Nanobody design review for a DUF3227 domain-containing protein

A loop methionine, offering both a greasy side chain and a backbone open to hydrogen bonding, marks this site on the DUF3227 domain-containing protein from a Candidatus Bathyarchaeota archaeon. All structures and binding effects here are computed, not measured.

Target sequence: MNFIPVKEEEKAVILDKLRETFREVIASSMGSSVCEVVDFYFRMNLGKEPYEALWDNPPAFFDILQRVFGSGTEIFVRLLVDGINRKYGLRYDAEVFMKLMGDKNEESKTRFREILRRIFGSRNLEVK

Starting nanobody: EVQLVESGGGLVQAGGSLRLSCVASGINSNIYLMAWYRQPPGNERDWVATILRRGNAYADSVKGRFTVSRDNAKNTLYLQMNSLEPEDTATYYCWDIANRIWGQGTLVTVSS

Computed backbone of the complex, before any changes:
């Protein structure tokens, strides 16, 4: 099965919109400086921002979240998916995101990137 | 049906200390994503602190003076407030992030 790779320009747009959504969810639910704590742990452990880590290696993203939130990690992912759904008028199931993040194979990573592309890619939405 | 009950508020002089408690009860009382907010008189509700597994987070205005902690055996979240200032006067609420439930609040008044 061949998956179309995401162009650098489209990836940059996707990550920027994901960053915005991630920060909105954290700020509204937990307070804005929780973003700094999360950013710190991702930088210290992976040398990346959370959104880059999610794109590059979803299982590693999940592992870092567990260090920050512990047993609350699955709840945080549910809140993120809820935020995405509300912002973009979508109905993704948080269980789908959880499963794709947990799988360590290339097909799950490619499938997850395709979902992000559909949500945040330029051909699905015009942002004004 | 999670219930949150705050206590420990009261009148205290500037420079003083108080410890607030938030007791969580009901099903799923072991949820760990919880925060403290406060509402100064005539103002909107402001975030104060969030308890995390690692690296608890604080608003800039309380950093170094307030400490959040948890006692899992008692299912209780604490807010230790030191070096209180009149600007800390507010009703303090705990917030269960997962269940989106507020407590009833406890009033803290800091006199100059």
């Amino acid at each position: 099965m061949n998956f179309i790779p995401v162009k650098e320009e489209e990836k940059a747009v996707i990550l920027d919109k994901l960053r915005e959504t991630f920060r909105e969810v954290i700020a509204s639910s937990m307070g804005s400086s929780v973003c700094e704590v999360v950013d710190f742990y991702f930088r210290m452990n992976l040398g990346k921002e959370p959104y880059e880590a999610l794109w590059d290696n979803p299982p590693a993203f999940f592992d870092i979240l567990q260090r920050v939130f512990g047993s609350g990690t699955e709840i945080f992912v549910r809140l993120l998916v809820d935020g995405i759904n509300r912002k973009y008028g979508l109905r993704y199931d948080a269980e789908v995101f959880m499963k794709l993040m947990g799988d360590k194979n290339e097909e799950s990573k490619t499938r997850f990137r395709e979902i992000l592309r559909r949500i945040f890619g330029s051909r699905n939405l015009e942002v004004k | 049906e999670v219930q949150l009950v705050e206590s420990g508020g009261g009148l205290v002089q500037a420079g003083g200390s108080l410890r607030l408690s938030c007791v969580a009860s009901g099903i799923n009382s072991n949820i760990y994503l919880m925060a403290w907010y406060r509402q100064p008189p005539g103002n909107e509700r402001d975030w104060v602190a969030t308890i995390l597994r690692r690296g608890n987070a604080y608003a800039d205005s309380v950093k170094g003076r307030f400490t959040v902690s948890r006692d899992n055996a008692k299912n209780t979240l604490y807010l230790q407030m030191n070096s209180l200032e009149p600007e800390d006067t507010a009703t303090y609420y705990c917030w269960d992030i997962a269940n989106r439930i507020w407590g009833q609040g406890t009033l803290v008044t800091v006199s100059s």

Numbering is sequential along each chain and follows no antibody scheme. Substitutions are always in the binder, and each mutant is compared with the parent, the best design so far.

1. T to A at position 50 comes with I to K at position 97. T50, in CDR2, hydrogen-bonds to the target's M30 backbone and touches its V34; I97, in CDR3, rests against target S29 and M30. The predicted outcome is a large loss. No reliable pose emerges, plausibly because a hydrogen bond disappears while a charge arrives beside the methionine.

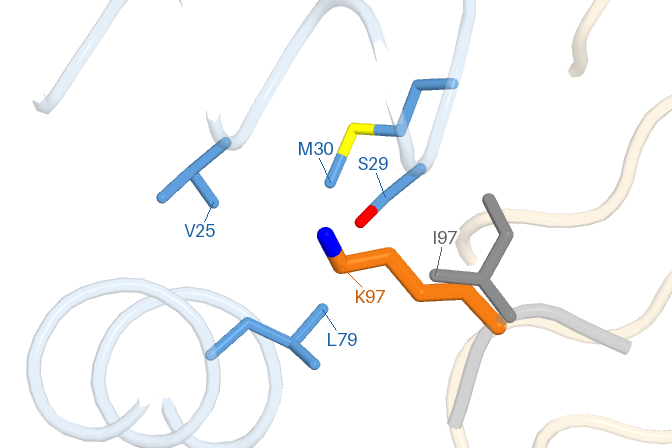
I to K at position 97 on the parent's pose, with the old side chain gray, the new one orange and target residues, including S29 and M30, blue. Dashes in these pictures mark polar contacts in a single prediction; the description keeps to bonds found in a majority of the models.

2. L to S at position 52 accompanies R to G at position 53, both in CDR2. L52 contacts target V34, V37, V68 and F69; R53 pairs backbones with target V68 and touches F69 and G70. Predicted binding is severely impaired. The pose is uncertain, and serine may cover the hydrophobic patch poorly.

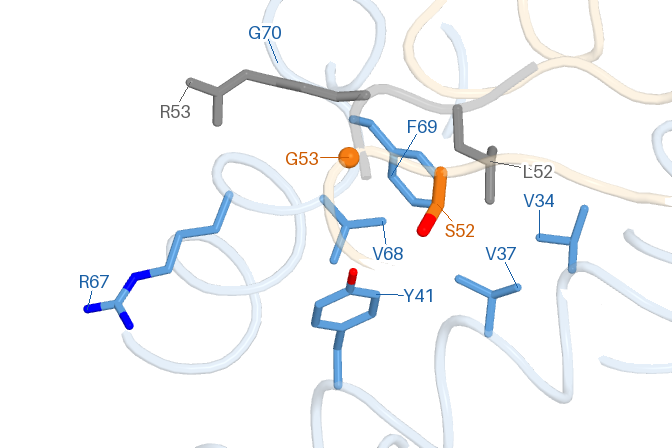
L to S at position 52 and R to G at position 53, near target V37, V68 and F69.

3. Y to F at position 32 changes a CDR1 contact with target S71, and L to R at position 52 changes the leucine on the hydrophobic patch. Interaction is expected to be strongly disfavored. No convincing complex forms; burying arginine's charge is the likelier problem.

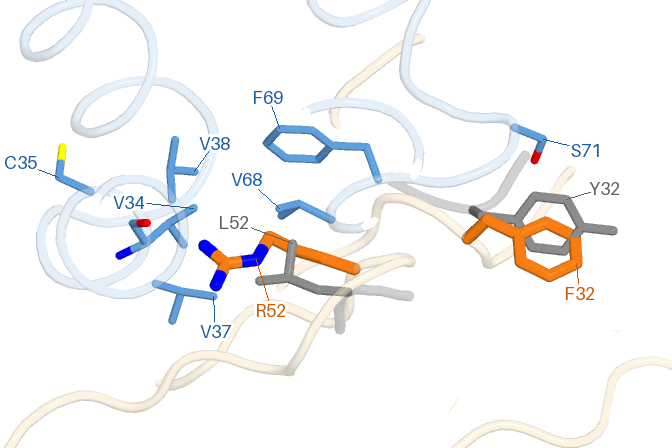
Y to F at position 32 and L to R at position 52 on the parent's pose, near target V37, F69 and S71.

4. Y to P at position 32 joins R to L at position 54. Y32 touches target S71, while R54, in CDR2, only grazes target V37, Y41, R67 and V68. The pair is predicted to favor binding and is carried forward. P32 adds target I75, L54 meets target Y41 and R67 and pairs backbones with V68, and R53 bonds to the target's R67 backbone. Better CDR2 seating may outweigh losing the L33 contact with target M30 and the W95 hydrogen bond to target S29.

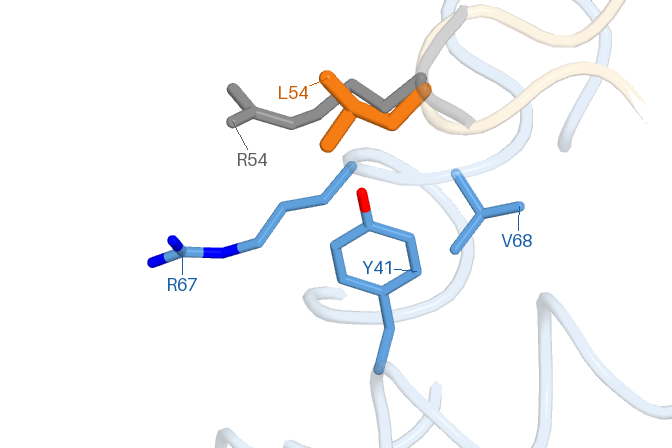
R to L at position 54, beside target Y41, R67 and V68.

5. L to A at position 52 trims the contact with target V37 and F69, while L to R at position 54 restores arginine beside target Y41 and R67. The mutant is predicted to perform far worse than the parent. It has no dependable pose; since the starting design accommodates R54, suspicion falls mainly on alanine.

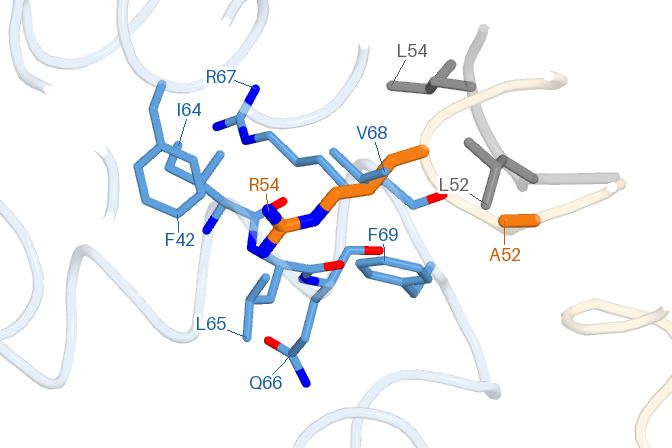
L to A at position 52 and L to R at position 54 on the parent's pose, near target R67, V68 and F69.

6. P to L at position 32 and L to I at position 33 alter CDR1, where P32 touches target S71 and I75, and L33 touches target F69, G72 and I75. Predicted affinity falls sharply. Placement is unresolved; losing proline's rigidity or branching nearer the backbone could distort the loop.

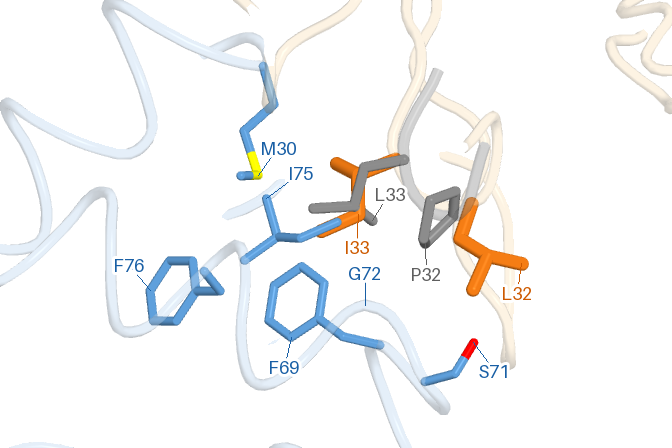
P to L at position 32 and L to I at position 33, near target F69, S71 and I75.

7. L to F at position 52 and L to Y at position 54 replace leucines lying against target V37 and F69, and Y41 and R67, respectively. The computed result is a large loss. No trustworthy pose appears, perhaps because two rings crowd CDR2.

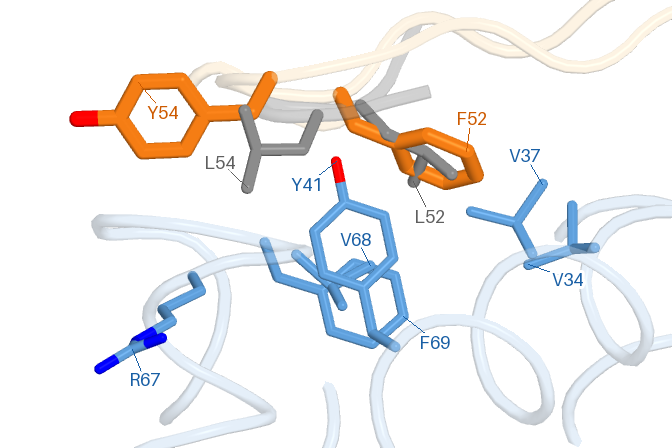
L to F at position 52 and L to Y at position 54, near target V37, Y41 and F69.

8. R to W at position 100 removes a CDR3 charge close to the similarly charged target R86. Modelled binding is badly impaired. The nanobody finds no clear placement, suggesting that arginine offers something outweighing the repulsion, possibly attraction to nearby target D82.

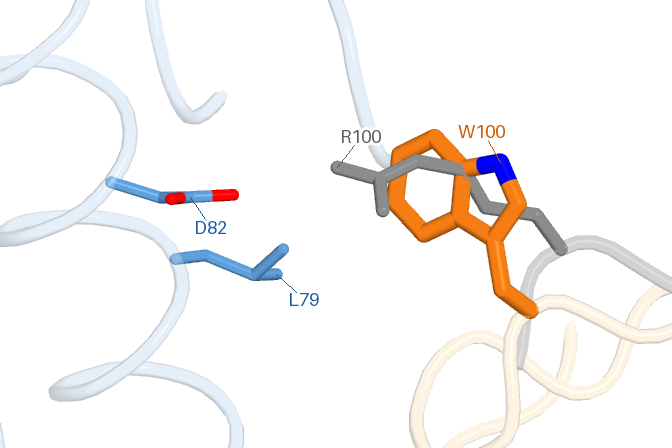
R to W at position 100, beside target L79 and D82.

9. T to L at position 50 replaces the threonine bonded to the target's M30 backbone, and L to F at position 54 enlarges the residue against target Y41 and R67. Interaction is predicted to be heavily disfavored. With no settled pose, the missing hydroxyl and the added bulk are both candidate causes.

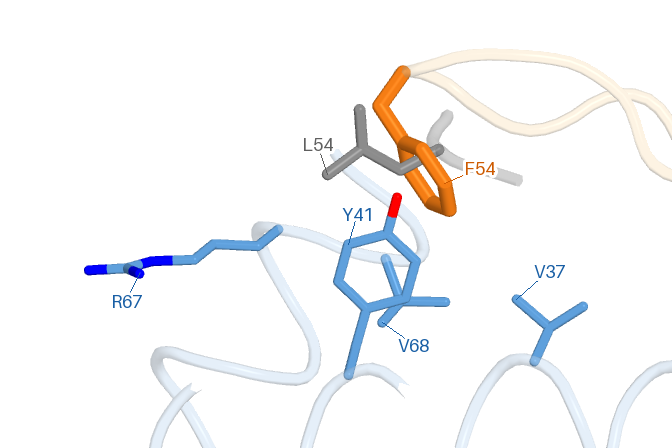
L to F at position 54, beside target Y41 and R67.

10. L to I at position 33, against target F69, G72 and I75, now accompanies R to I at position 100, near target R86. Together they strongly disfavor predicted binding. No credible complex results, and either altered leucine packing or the lost charge could be responsible.

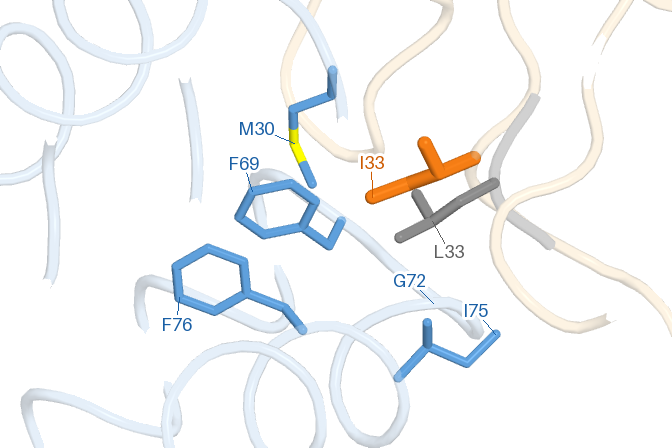
L to I at position 33 on the parent's pose, near target F69 and I75.

11. L to Q at position 33 comes with R to L at position 53. L33 touches target F69, G72 and I75; R53 bonds to the target's R67 and V68 backbones. The mutant fares far worse than the parent in prediction. Its pose is undetermined, and polar glutamine probably suits its hydrophobic surroundings poorly.

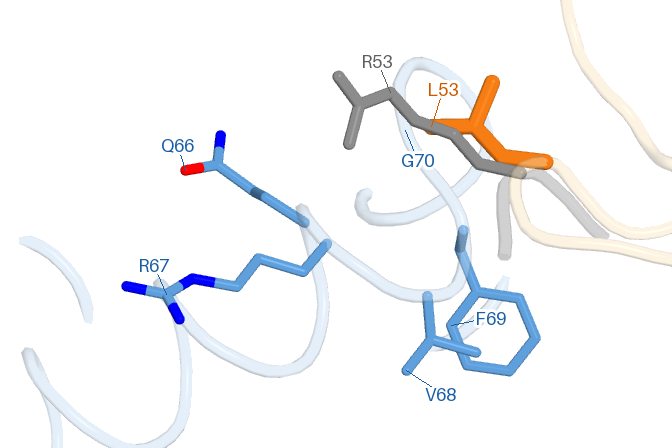
R to L at position 53, beside target R67, V68 and G70.

12. L to F at position 33 alone enlarges the side chain facing target F69, G72 and I75. It lowers predicted affinity. F33 keeps those contacts and adds target F76, and W95 regains its bond to target S29. However, P32 leaves target S71 and L54 loses its backbone bond to target V68, suggesting that the ring shifts the binder.

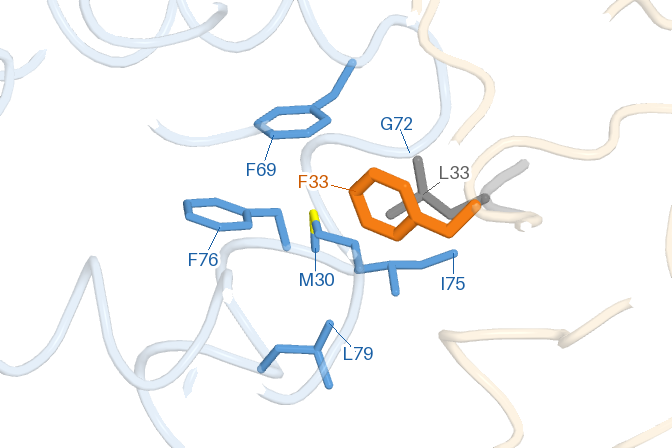
L to F at position 33, among target F69, I75 and F76.

13. L to F at position 52 joins I to T at position 97. L52 touches target V37 and F69, and I97 touches target S29 and M30. The predicted outcome is a large loss. F52 adds target V34 and V68, while T97 trades its predecessor's partners for target L79. Uncovering the methionine may cost more than the ring provides.

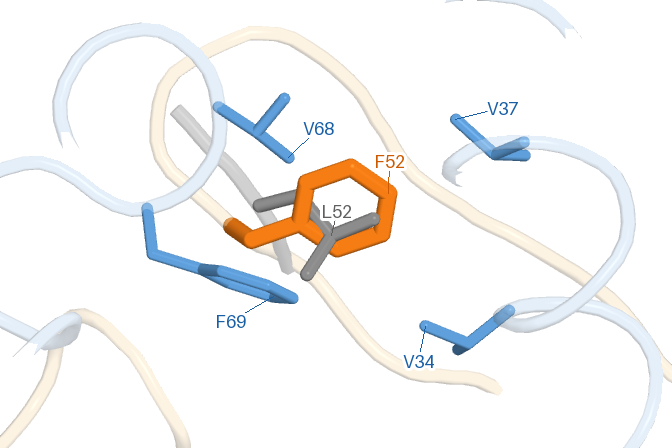
L to F at position 52, among target V34, V37, V68 and F69.

14. R to L at position 53 accompanies L to G at position 54. Both old residues pair backbones with target V68; R53 also contacts target R67, F69 and G70, and L54 target Y41 and R67. Predicted binding is improved, and this mutant becomes the parent. L53 retains target V68 and G70, the G54 backbone bonds to target Y41, R67 and V68, and W95 bonds to target S29 again. Glycine may let the backbone approach more closely, though neither substitution is tested alone.

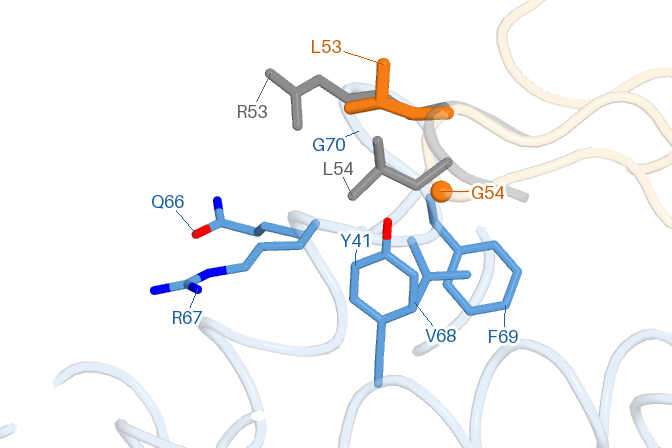
R to L at position 53 and L to G at position 54, near target Y41, R67 and V68.

15. T to E at position 50 and L to V at position 53 replace residues bonded to the target's M30 and V68 backbones, respectively. Interaction is expected to be strongly disfavored. No firm pose emerges; glutamate is probably too long and charged for threonine's place beside target V34.

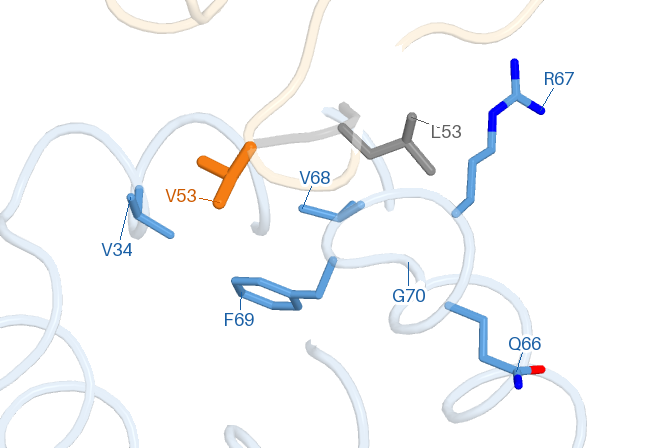
L to V at position 53, beside target V68 and G70.

16. I to L at position 97, against target S29 and M30, comes with R to S at position 100, near target R86. The pair greatly disfavors modelled binding. L97 keeps both contacts and adds target L79, but S100 has no lasting partner and W95 loses its bond to target S29. The missing arginine is a plausible cause, as in mutant 8.

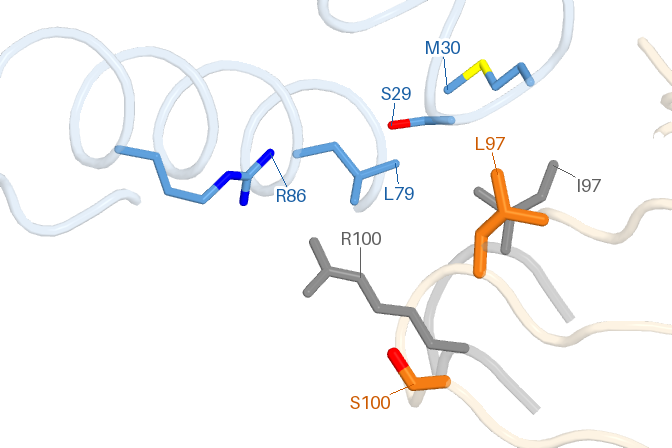
I to L at position 97 and R to S at position 100, near target M30, L79 and R86.

17. L to F at position 33 and L to F at position 52 enlarge residues touching target G72 and I75, and V34, V37 and F69, respectively. Predicted performance is far below the parent's. Both rings gain contacts, yet backbone bonds from L53 to target V68 and G54 to target R67 disappear. The bulk may prop CDR2 away.

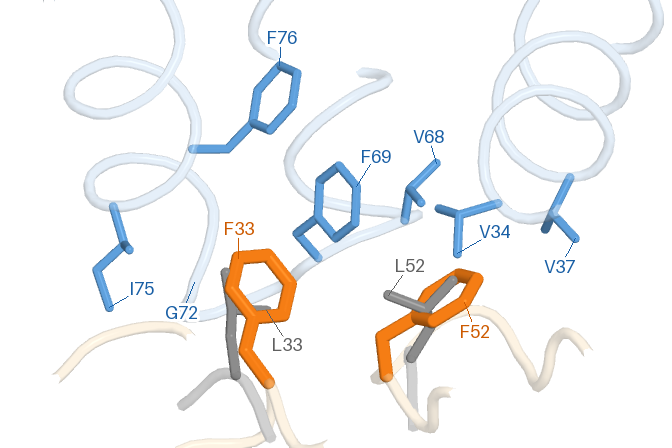
L to F at positions 33 and 52, near target V37, F69 and I75.

18. A to G at position 98 removes a CDR3 methyl group resting on target I75. This raises predicted affinity and is kept. G98 only brushes that isoleucine, so the contacts do not explain the gain.

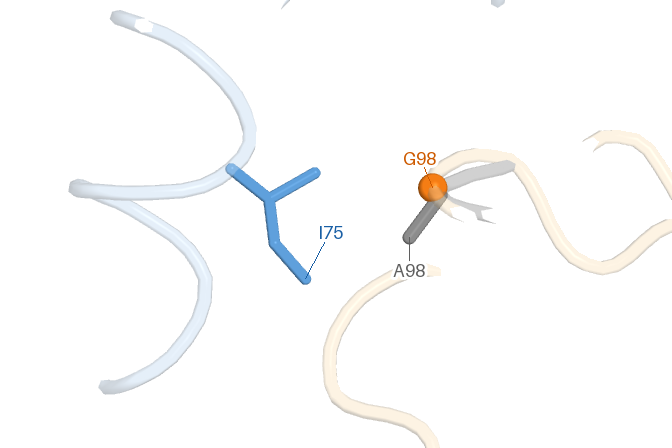
A to G at position 98, beside target I75.

The best design is mutant 18, predicted to bind far better than the start. It carries Y to P at position 32, R to L at position 53, R to G at position 54 and A to G at position 98.

Final sequence: EVQLVESGGGLVQAGGSLRLSCVASGINSNIPLMAWYRQPPGNERDWVATILLGGNAYADSVKGRFTVSRDNAKNTLYLQMNSLEPEDTATYYCWDIGNRIWGQGTLVTVSS

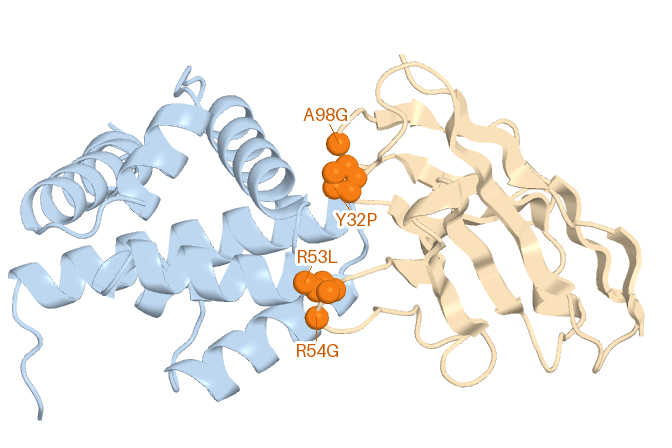
The final complex, with the target pale blue, the binder pale orange and side chains differing from the start as orange spheres.

The predictions favor a binder that surrounds target M30. Binder W47 and T50 hydrogen-bond to its backbone, I97 lies against it, and W95 bonds to neighboring target S29, although neither tryptophan is varied. Leucines at binder positions 33 and 52 suit the hydrophobic surface around target F69, with P32 against target I75. Binder L53 and G54 support backbone pairing with target R67 and V68, and glycine is preferred to alanine at position 98. Binder R100 is worth keeping: despite nearby target R86, it forms a salt bridge with target D82 in the final model.

The predictions argue against aromatic or polar replacements at binder positions 33 and 52, shrinking position 52, and giving up T50, I97 or R100, though most of that evidence comes from paired substitutions. They favor modest hydrophobic side chains and intact backbone hydrogen bonds over extra contact gained through bulk.